Client: The site on antitoxin HigA, from Eubacteriales, mixes aromatic and aliphatic side chains with acids and arginines, so a binder must cover greasy surface while accommodating both kinds of charge. I have an 88-residue minibinder.

Target sequence: MDDLKRHLQESLNDPAFRKVWAETEPEYQVVRQLIATRLNKGLTQKELAKLVGTTQSTIARIENGGQNVSIRTLSKLASALESEVKITLQPR

Starting binder: MLLWMIGAQIKYAINILKDSGLDTKNDVKILEELLEDFKGVDMDDKEDLKKLLEKVKKAKGKMSKDALKKVEAVFDRMIKALEDAIND

Backbone model:
Amino acid sequence: MDDLKRHLQESLNDPAFRKVWAETEPEYQVVRQLIATRLNKGLTQKELAKLVGTTQSTIARIENGGQNVSIRTLSKLASALESEVKITLQPR
Amino acid sequence: MLLWMIGAQIKYAINILKDSGLDTKNDVKILEELLEDFKGVDMDDKEDLKKLLEKVKKAKGKMSKDALKKVEAVFDRMIKALEDAIND
Repeated sequence: MDDLKRHLQESLNDPAFRKVWAETEPEYQVVRQLIATRLNKGLTQKELAKLVGTTQSTIARIENGGQNVSIRTLSKLASALESEVKITLQPR
Repeated sequence: MLLWMIGAQIKYAINILKDSGLDTKNDVKILEELLEDFKGVDMDDKEDLKKLLEKVKKAKGKMSKDALKKVEAVFDRMIKALEDAIND
């Protein structure tokens, strides 16, 4: 098992931590795909920042959860990564 | 995943201290500063991760004894996760 996944799974055994994580989970899943797409293109945060006309610090804040990401911003980043945004709402 | 988990751990620690009934205002401030510091970390740069690890260790050392009794395990989880990522 990946050490990082093991650390996360161990923390999720605590209900109080699970609640904190659940509050961030949907945003994390979106940003995780952004990170994976950037890495698949072989780009650093600095290189992506240059492509969209922003700073490395701004990309880092987005990828680390320090800044809210609008759908418009996500679309701009995806376009720079030659990717499209597709959002699905699943009924419960 | 690493930095999002670290951020969640810091927020969790803040919640523990705020709910403790103890006078942890300074301890919470230390954690809030750590939460701000991690936001700009370059996950592609192991030196940034090493600097973050040292900041986490320093924050742990600044915690009051009463606060540390409540959140020591959270600090240790963050430290271990960062160490594993740096050595991987």

Consultant: Every structure and binding outcome here comes from computation rather than measurement. At the start, the binder's N-terminus and first helix lie against target residues including L4, L8, F17, W21 and Y28. Its second helix and the following loop meet target R38, R61 and N64, and its fourth helix sits by target H7. Each step mutates the best binder so far, the template, and is compared with it.

Client: What would you expect L3M to do to the strength of binding, if anything?

Consultant: Strengthen it, by prediction, so L3M joins the template. In the first helix, leucine and methionine both rest against target N64. The unbranched methionine may fit more easily, but the contacts show no clear reason for the gain.

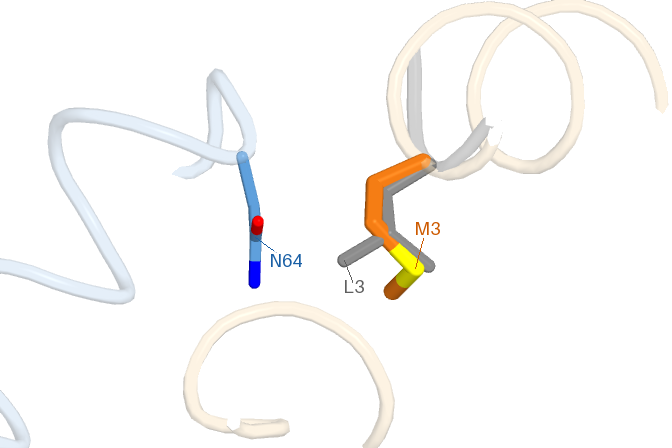
L3M beside target N64, with the old side chain gray, the new one orange and target residues blue. The close-ups each come from a single predicted structure, whose polar contacts are dashed; the text follows the consensus of the predictions, so the two can differ.

Client: Describe the change in predicted affinity from Y12I.

Consultant: Predicted affinity falls, and the template stays. This first-helix tyrosine hydrogen-bonds to target D14 and touches target A16 and F17. Isoleucine keeps the latter two and reaches target V20, but loses the hydrogen bond. Its β-branched shape may also suit this helical position poorly.

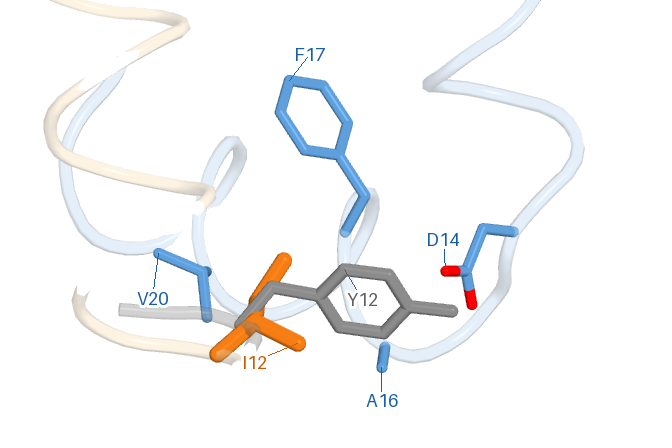
Y12I with target D14, A16, F17 and V20.

Client: What is the impact of A8Y on binding strength?

Consultant: Modelled binding strength decreases, so alanine stays. Its methyl group, on the first helix, fits against target F17 and W21. Tyrosine adds target V20 and a hydrogen bond to target T24, but binder W4 loses target W21 and T24. The ring seems to gain contacts at its neighbour's expense.

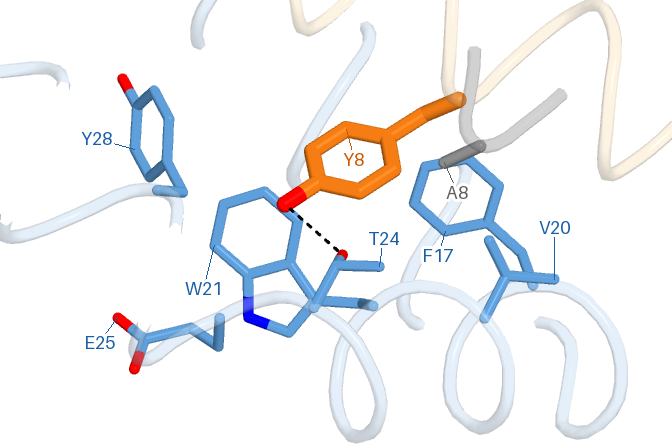
A8Y with target F17, V20, W21 and T24.

Client: True or false: M1D would boost affinity.

Consultant: False; predicted affinity drops sharply, and the mutation is left out. The N-terminal methionine lies against target L4, K5 and Y28. With aspartate, the binder cannot be placed reliably, so there are no new contacts to read. A short, charged side chain plausibly suits this largely nonpolar patch badly.

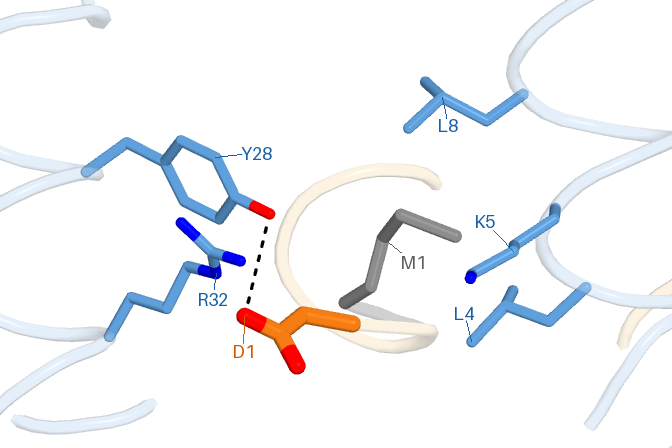
M1D with target L4, K5, L8 and Y28.

Client: Does binding survive W4F intact?

Consultant: Yes, it is predicted to be about the same, and the template keeps tryptophan. Phenylalanine still sits among target W21, E27, Y28, V31, N64 and G65, giving up target T24 and the hydrogen bond to the backbone of target E63. Aromatic packing appears to matter more here than that bond.

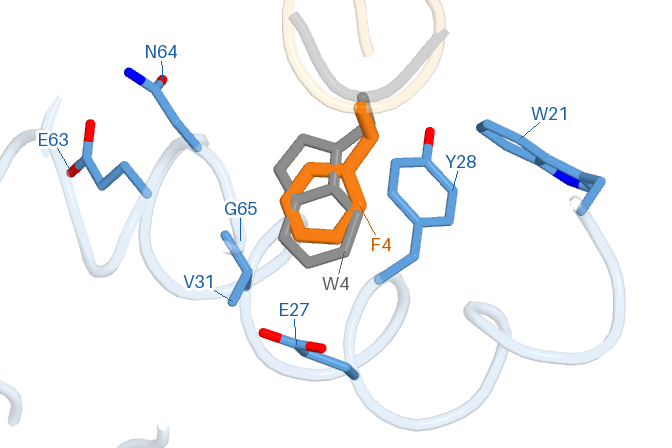
W4F with target W21, Y28, V31 and E63.

Client: In what direction, if any, would K80G move binding?

Consultant: Computed binding stays put, as does the template. The fourth-helix lysine leans on target H7, whereas glycine makes no lasting contact, which suggests that the lysine's contact contributes little.

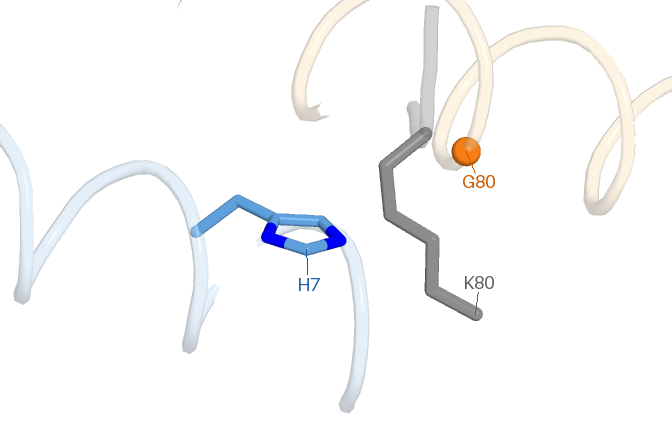
K80G beside target H7.

Client: What would you expect from Y12A and D44E together?

Consultant: Much stronger predicted binding, and both enter the template. Alanine loses the hydrogen bond to target D14 but still touches target A16 and F17, while binder A8, I16 and R77 pick up target V20, A16 and S11 respectively. In the loop, glutamate preserves the salt bridge to target R38, though it approaches the like charge of target E63. Removing the ring may let the helix settle closer, but neither mutation can be credited alone.

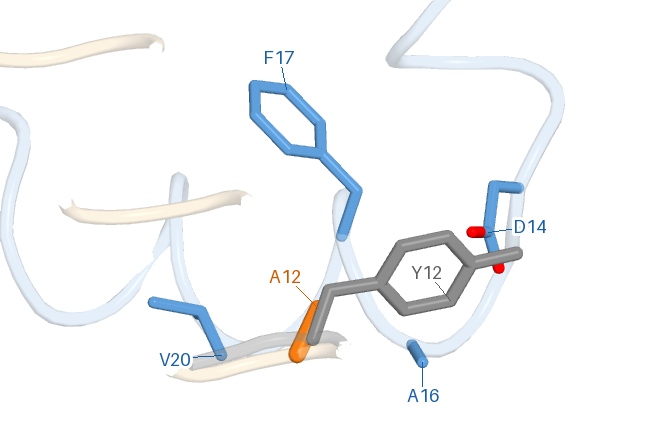
Y12A with target D14, A16, F17 and V20.

Client: How does predicted affinity change with K39N?

Consultant: Predicted affinity holds steady, and lysine stays. This second-helix residue uses its backbone to hydrogen-bond with target N64 and the backbone of target R61, and asparagine does likewise. Removing the positive charge near that arginine brings no evident benefit.

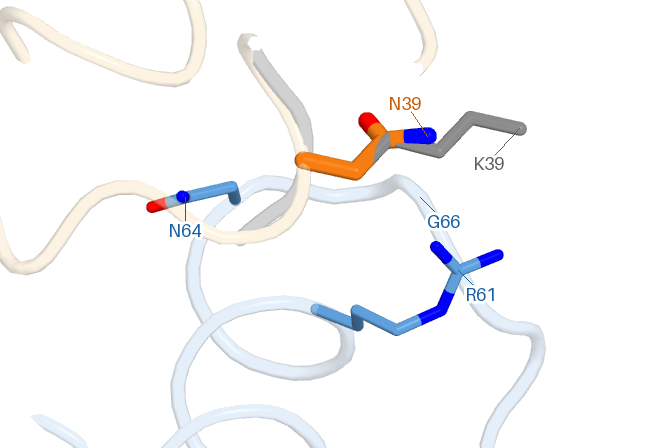
K39N with target R61, N64 and G66.

Client: Identify the impact of M1R with E44Q.

Consultant: Expected binding strength decreases greatly, so neither is kept. Methionine touches target L4, L8 and Y28, while arginine retains only the first. Neutral glutamine loses the salt bridge to target R38, and binder K39 loses its backbone bond to target R61. Nonpolar packing and charge pairing suffer together, and this step cannot apportion the cost.

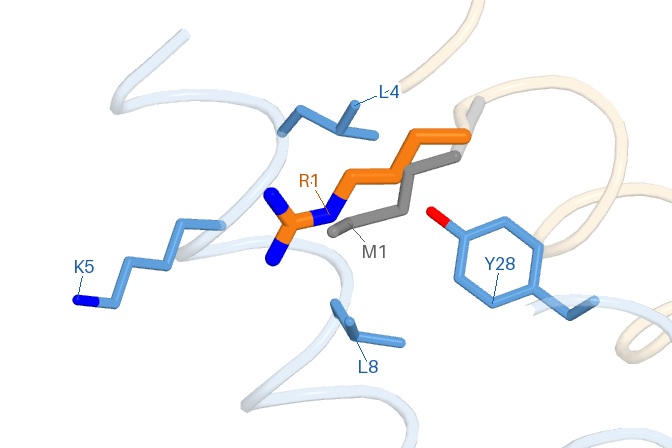
M1R with target L4, K5, L8 and Y28.

Client: True or false: A8F would raise affinity.

Consultant: False; modelled affinity goes far down, and alanine remains. Phenylalanine adds target W21 and T24 to alanine's contacts with target F17 and V20, but binder W4 loses those same two partners. Tyrosine has that effect too, so large rings here probably crowd the tryptophan one helical turn away.

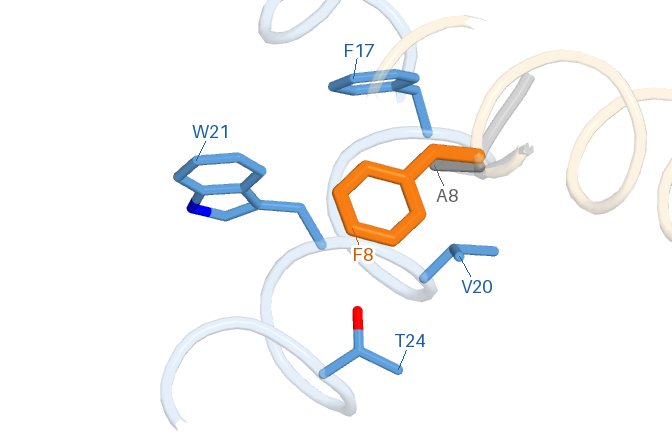
A8F with target F17, V20, W21 and T24.

Client: Does binding survive A8Y plus A12W?

Consultant: No, it is predicted to weaken severely, and the template stands. The two alanines face target A16, F17 and V20. With both enlarged, no dependable bound arrangement emerges. My inference is that this face of the helix lacks room for two big rings.

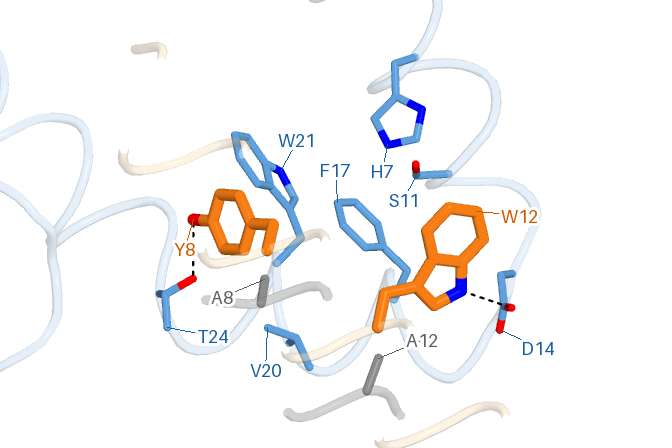
A8Y and A12W with target D14, F17, V20 and W21.

Client: Which way would M5S with Q9W move binding?

Consultant: Steeply downward in the predictions, so both are set aside. In the first helix, methionine covers target H7, L8 and F17, whereas serine only grazes the surface. Tryptophan preserves glutamine's hydrogen bond to target S11 and contact with target F17, and adds target H7. Lost nonpolar packing is a plausible cause, although the added bulk could also contribute.

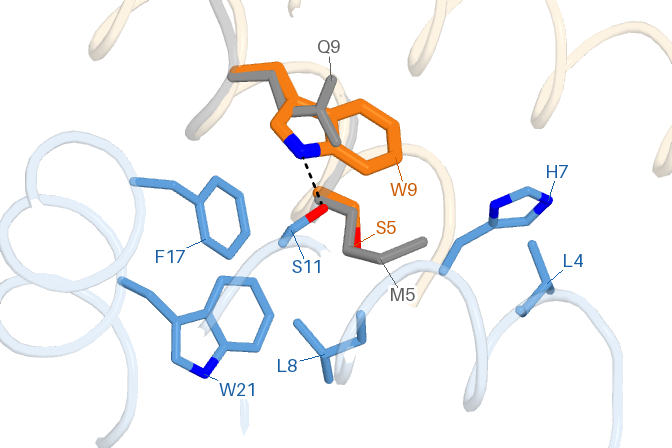
M5S and Q9W with target H7, L8, S11 and F17.

Client: What should I expect Q9V and N15M to do to binding?

Consultant: Weaken it greatly, by prediction, and neither is carried forward. Valine still touches target F17 but cannot replace glutamine's hydrogen bond to target S11. Farther along the helix, asparagine just brushes target V20, while methionine reaches target A16 and K19. The missing bond may matter, but binder R77 gains one to the same serine, so the explanation is uncertain.

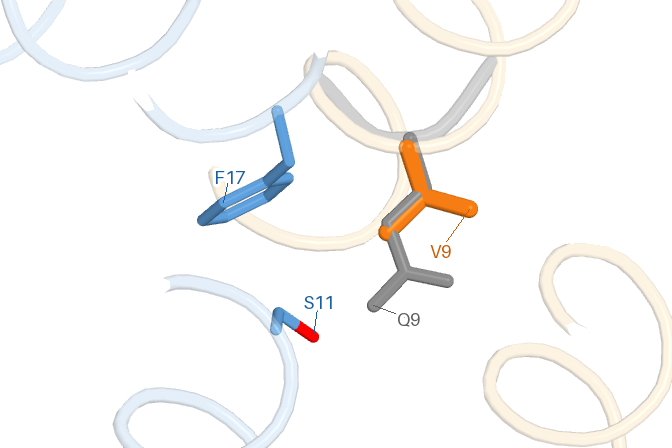
Q9V with target S11 and F17.

Client: Describe the change in predicted affinity from M1R with F38L.

Consultant: Predicted affinity falls a long way, leaving the template unchanged. Arginine again holds target L4 and loses target L8 and Y28. In the second helix, phenylalanine only skims target N64, and leucine forms a backbone hydrogen bond to it. Both steps containing M1R fare badly, as does M1D alone, which points to a cost for charge at position 1 without isolating the arginine.

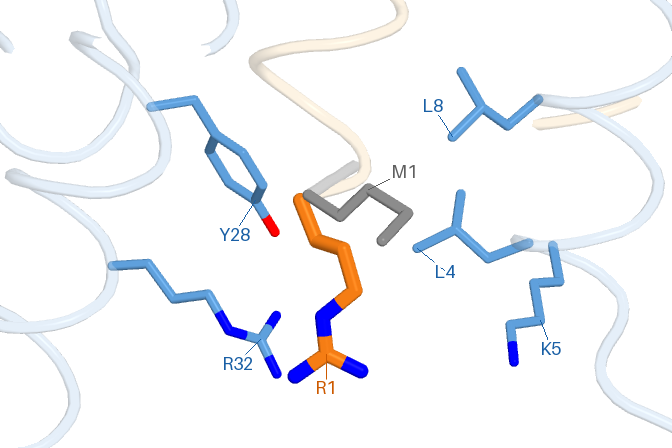
M1R with target L4, L8, Y28 and R32.

Client: What impact do M43P and V74Q have?

Consultant: Computed binding strength increases, and the pair joins the template. The loop methionine has no stable target contact, and proline only lightly meets target Q45 and N64. In the fourth helix, valine hardly reaches target D14, while the longer glutamine hydrogen-bonds to it. That bond, a stiffer loop or both could account for the gain.

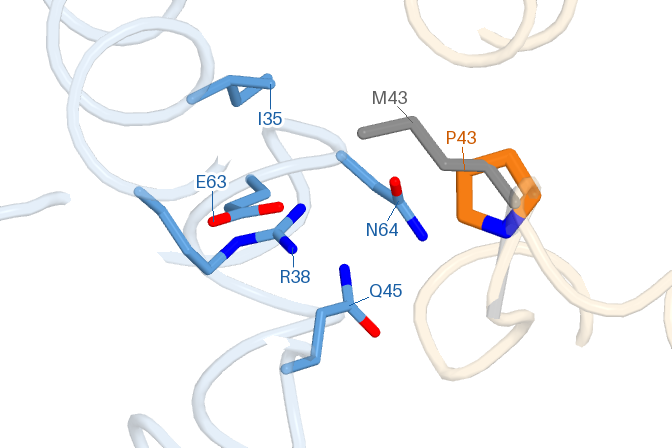
M43P with target R38, Q45, E63 and N64.

Client: True or false: E36K would boost affinity.

Consultant: False; predicted affinity goes down, so glutamate stays. From the second helix it forms a salt bridge with target R61. Lysine finds no steady partner, and binder K39 also stops resting against that arginine. Reversing the charge likely removes an attraction that holds this edge in place.

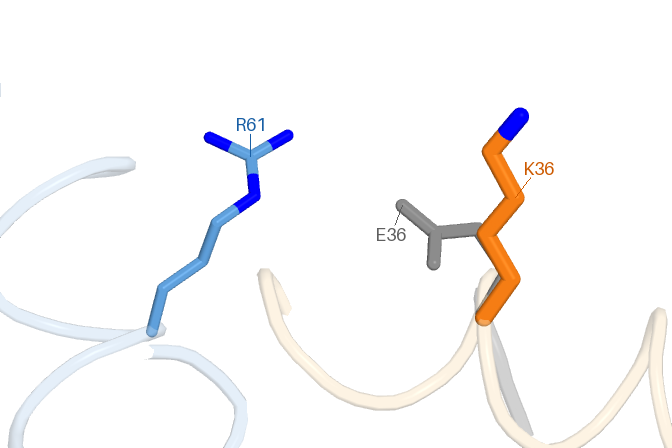
E36K beside target R61.

Client: Does binding come through K39L intact?

Consultant: Yes, essentially intact as modelled, and the template keeps lysine. Leucine retains the backbone hydrogen bonds to target R61 and N64 and lies against both, as well as target G66. With lysine, asparagine and leucine faring alike, the backbone appears to do the work.

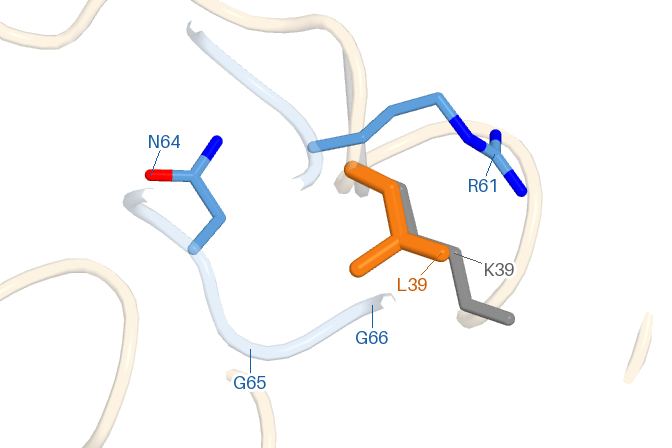
K39L with target R61, N64, G65 and G66.

Client: In what direction, if any, would E36S with D42A move binding?

Consultant: Far downward by prediction, so neither is adopted. Serine loses the salt bridge to target R61, and in the loop, alanine loses aspartate's faint contacts with target Q45 and Q56. The broken bridge echoes E36K. The aspartate might also support the loop's shape, though its share is unknown.

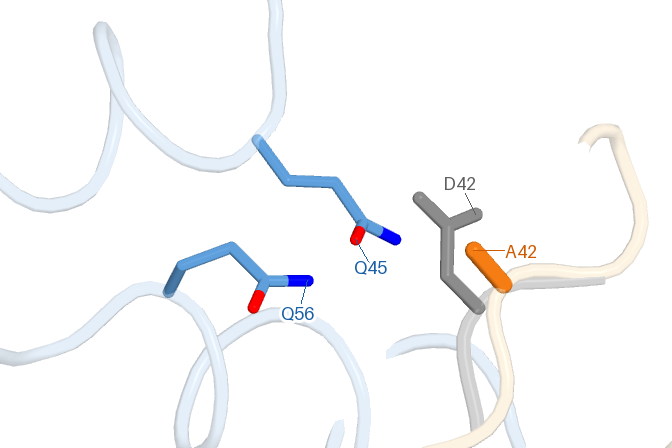
D42A with target Q45 and Q56.

Client: Which design ranks best overall?

Consultant: The template carrying L3M, Y12A, M43P, D44E and V74Q. It is predicted to bind far better than the start, with a confidently modelled interface.

Final binder: MLMWMIGAQIKAAINILKDSGLDTKNDVKILEELLEDFKGVDPEDKEDLKKLLEKVKKAKGKMSKDALKKVEAQFDRMIKALEDAIND

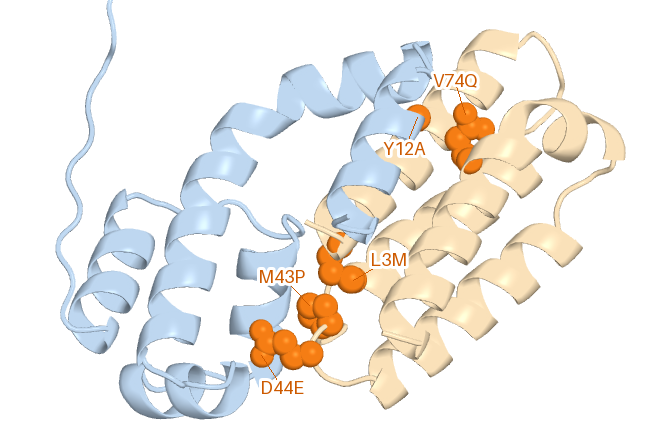
The whole final complex, with the target pale blue, the binder pale orange and side chains that differ from the start as orange spheres.

Client: What does this target want from a binder?

Consultant: The predictions favor a first helix with large and small side chains in particular places. They favor methionines at binder positions 1 and 5 over target L4 and L8, an aromatic ring at 4 among target W21, Y28 and V31, and methionine over leucine at 3. Alanines are preferred at 8 and 12, facing target A16, F17 and V20, with glutamine at 9 bonding to target S11.

Around that core, they favor acids at binder positions 36 and 44, paired with target R61 and R38, and glutamine at 74 for target D14 together with proline at 43. The choices at 5, 9, 43, 44 and 74, and alanine at 12, rest on paired mutations. Binder position 39 accepts varied side chains while its backbone bonds persist, and the lysine at 80 looks dispensable.

The predictions disfavor charge at binder position 1, large rings at 8, isoleucine at 12 and loss of the acid at 36. Extra contacts deserve particular suspicion when they cost binder W4 its own.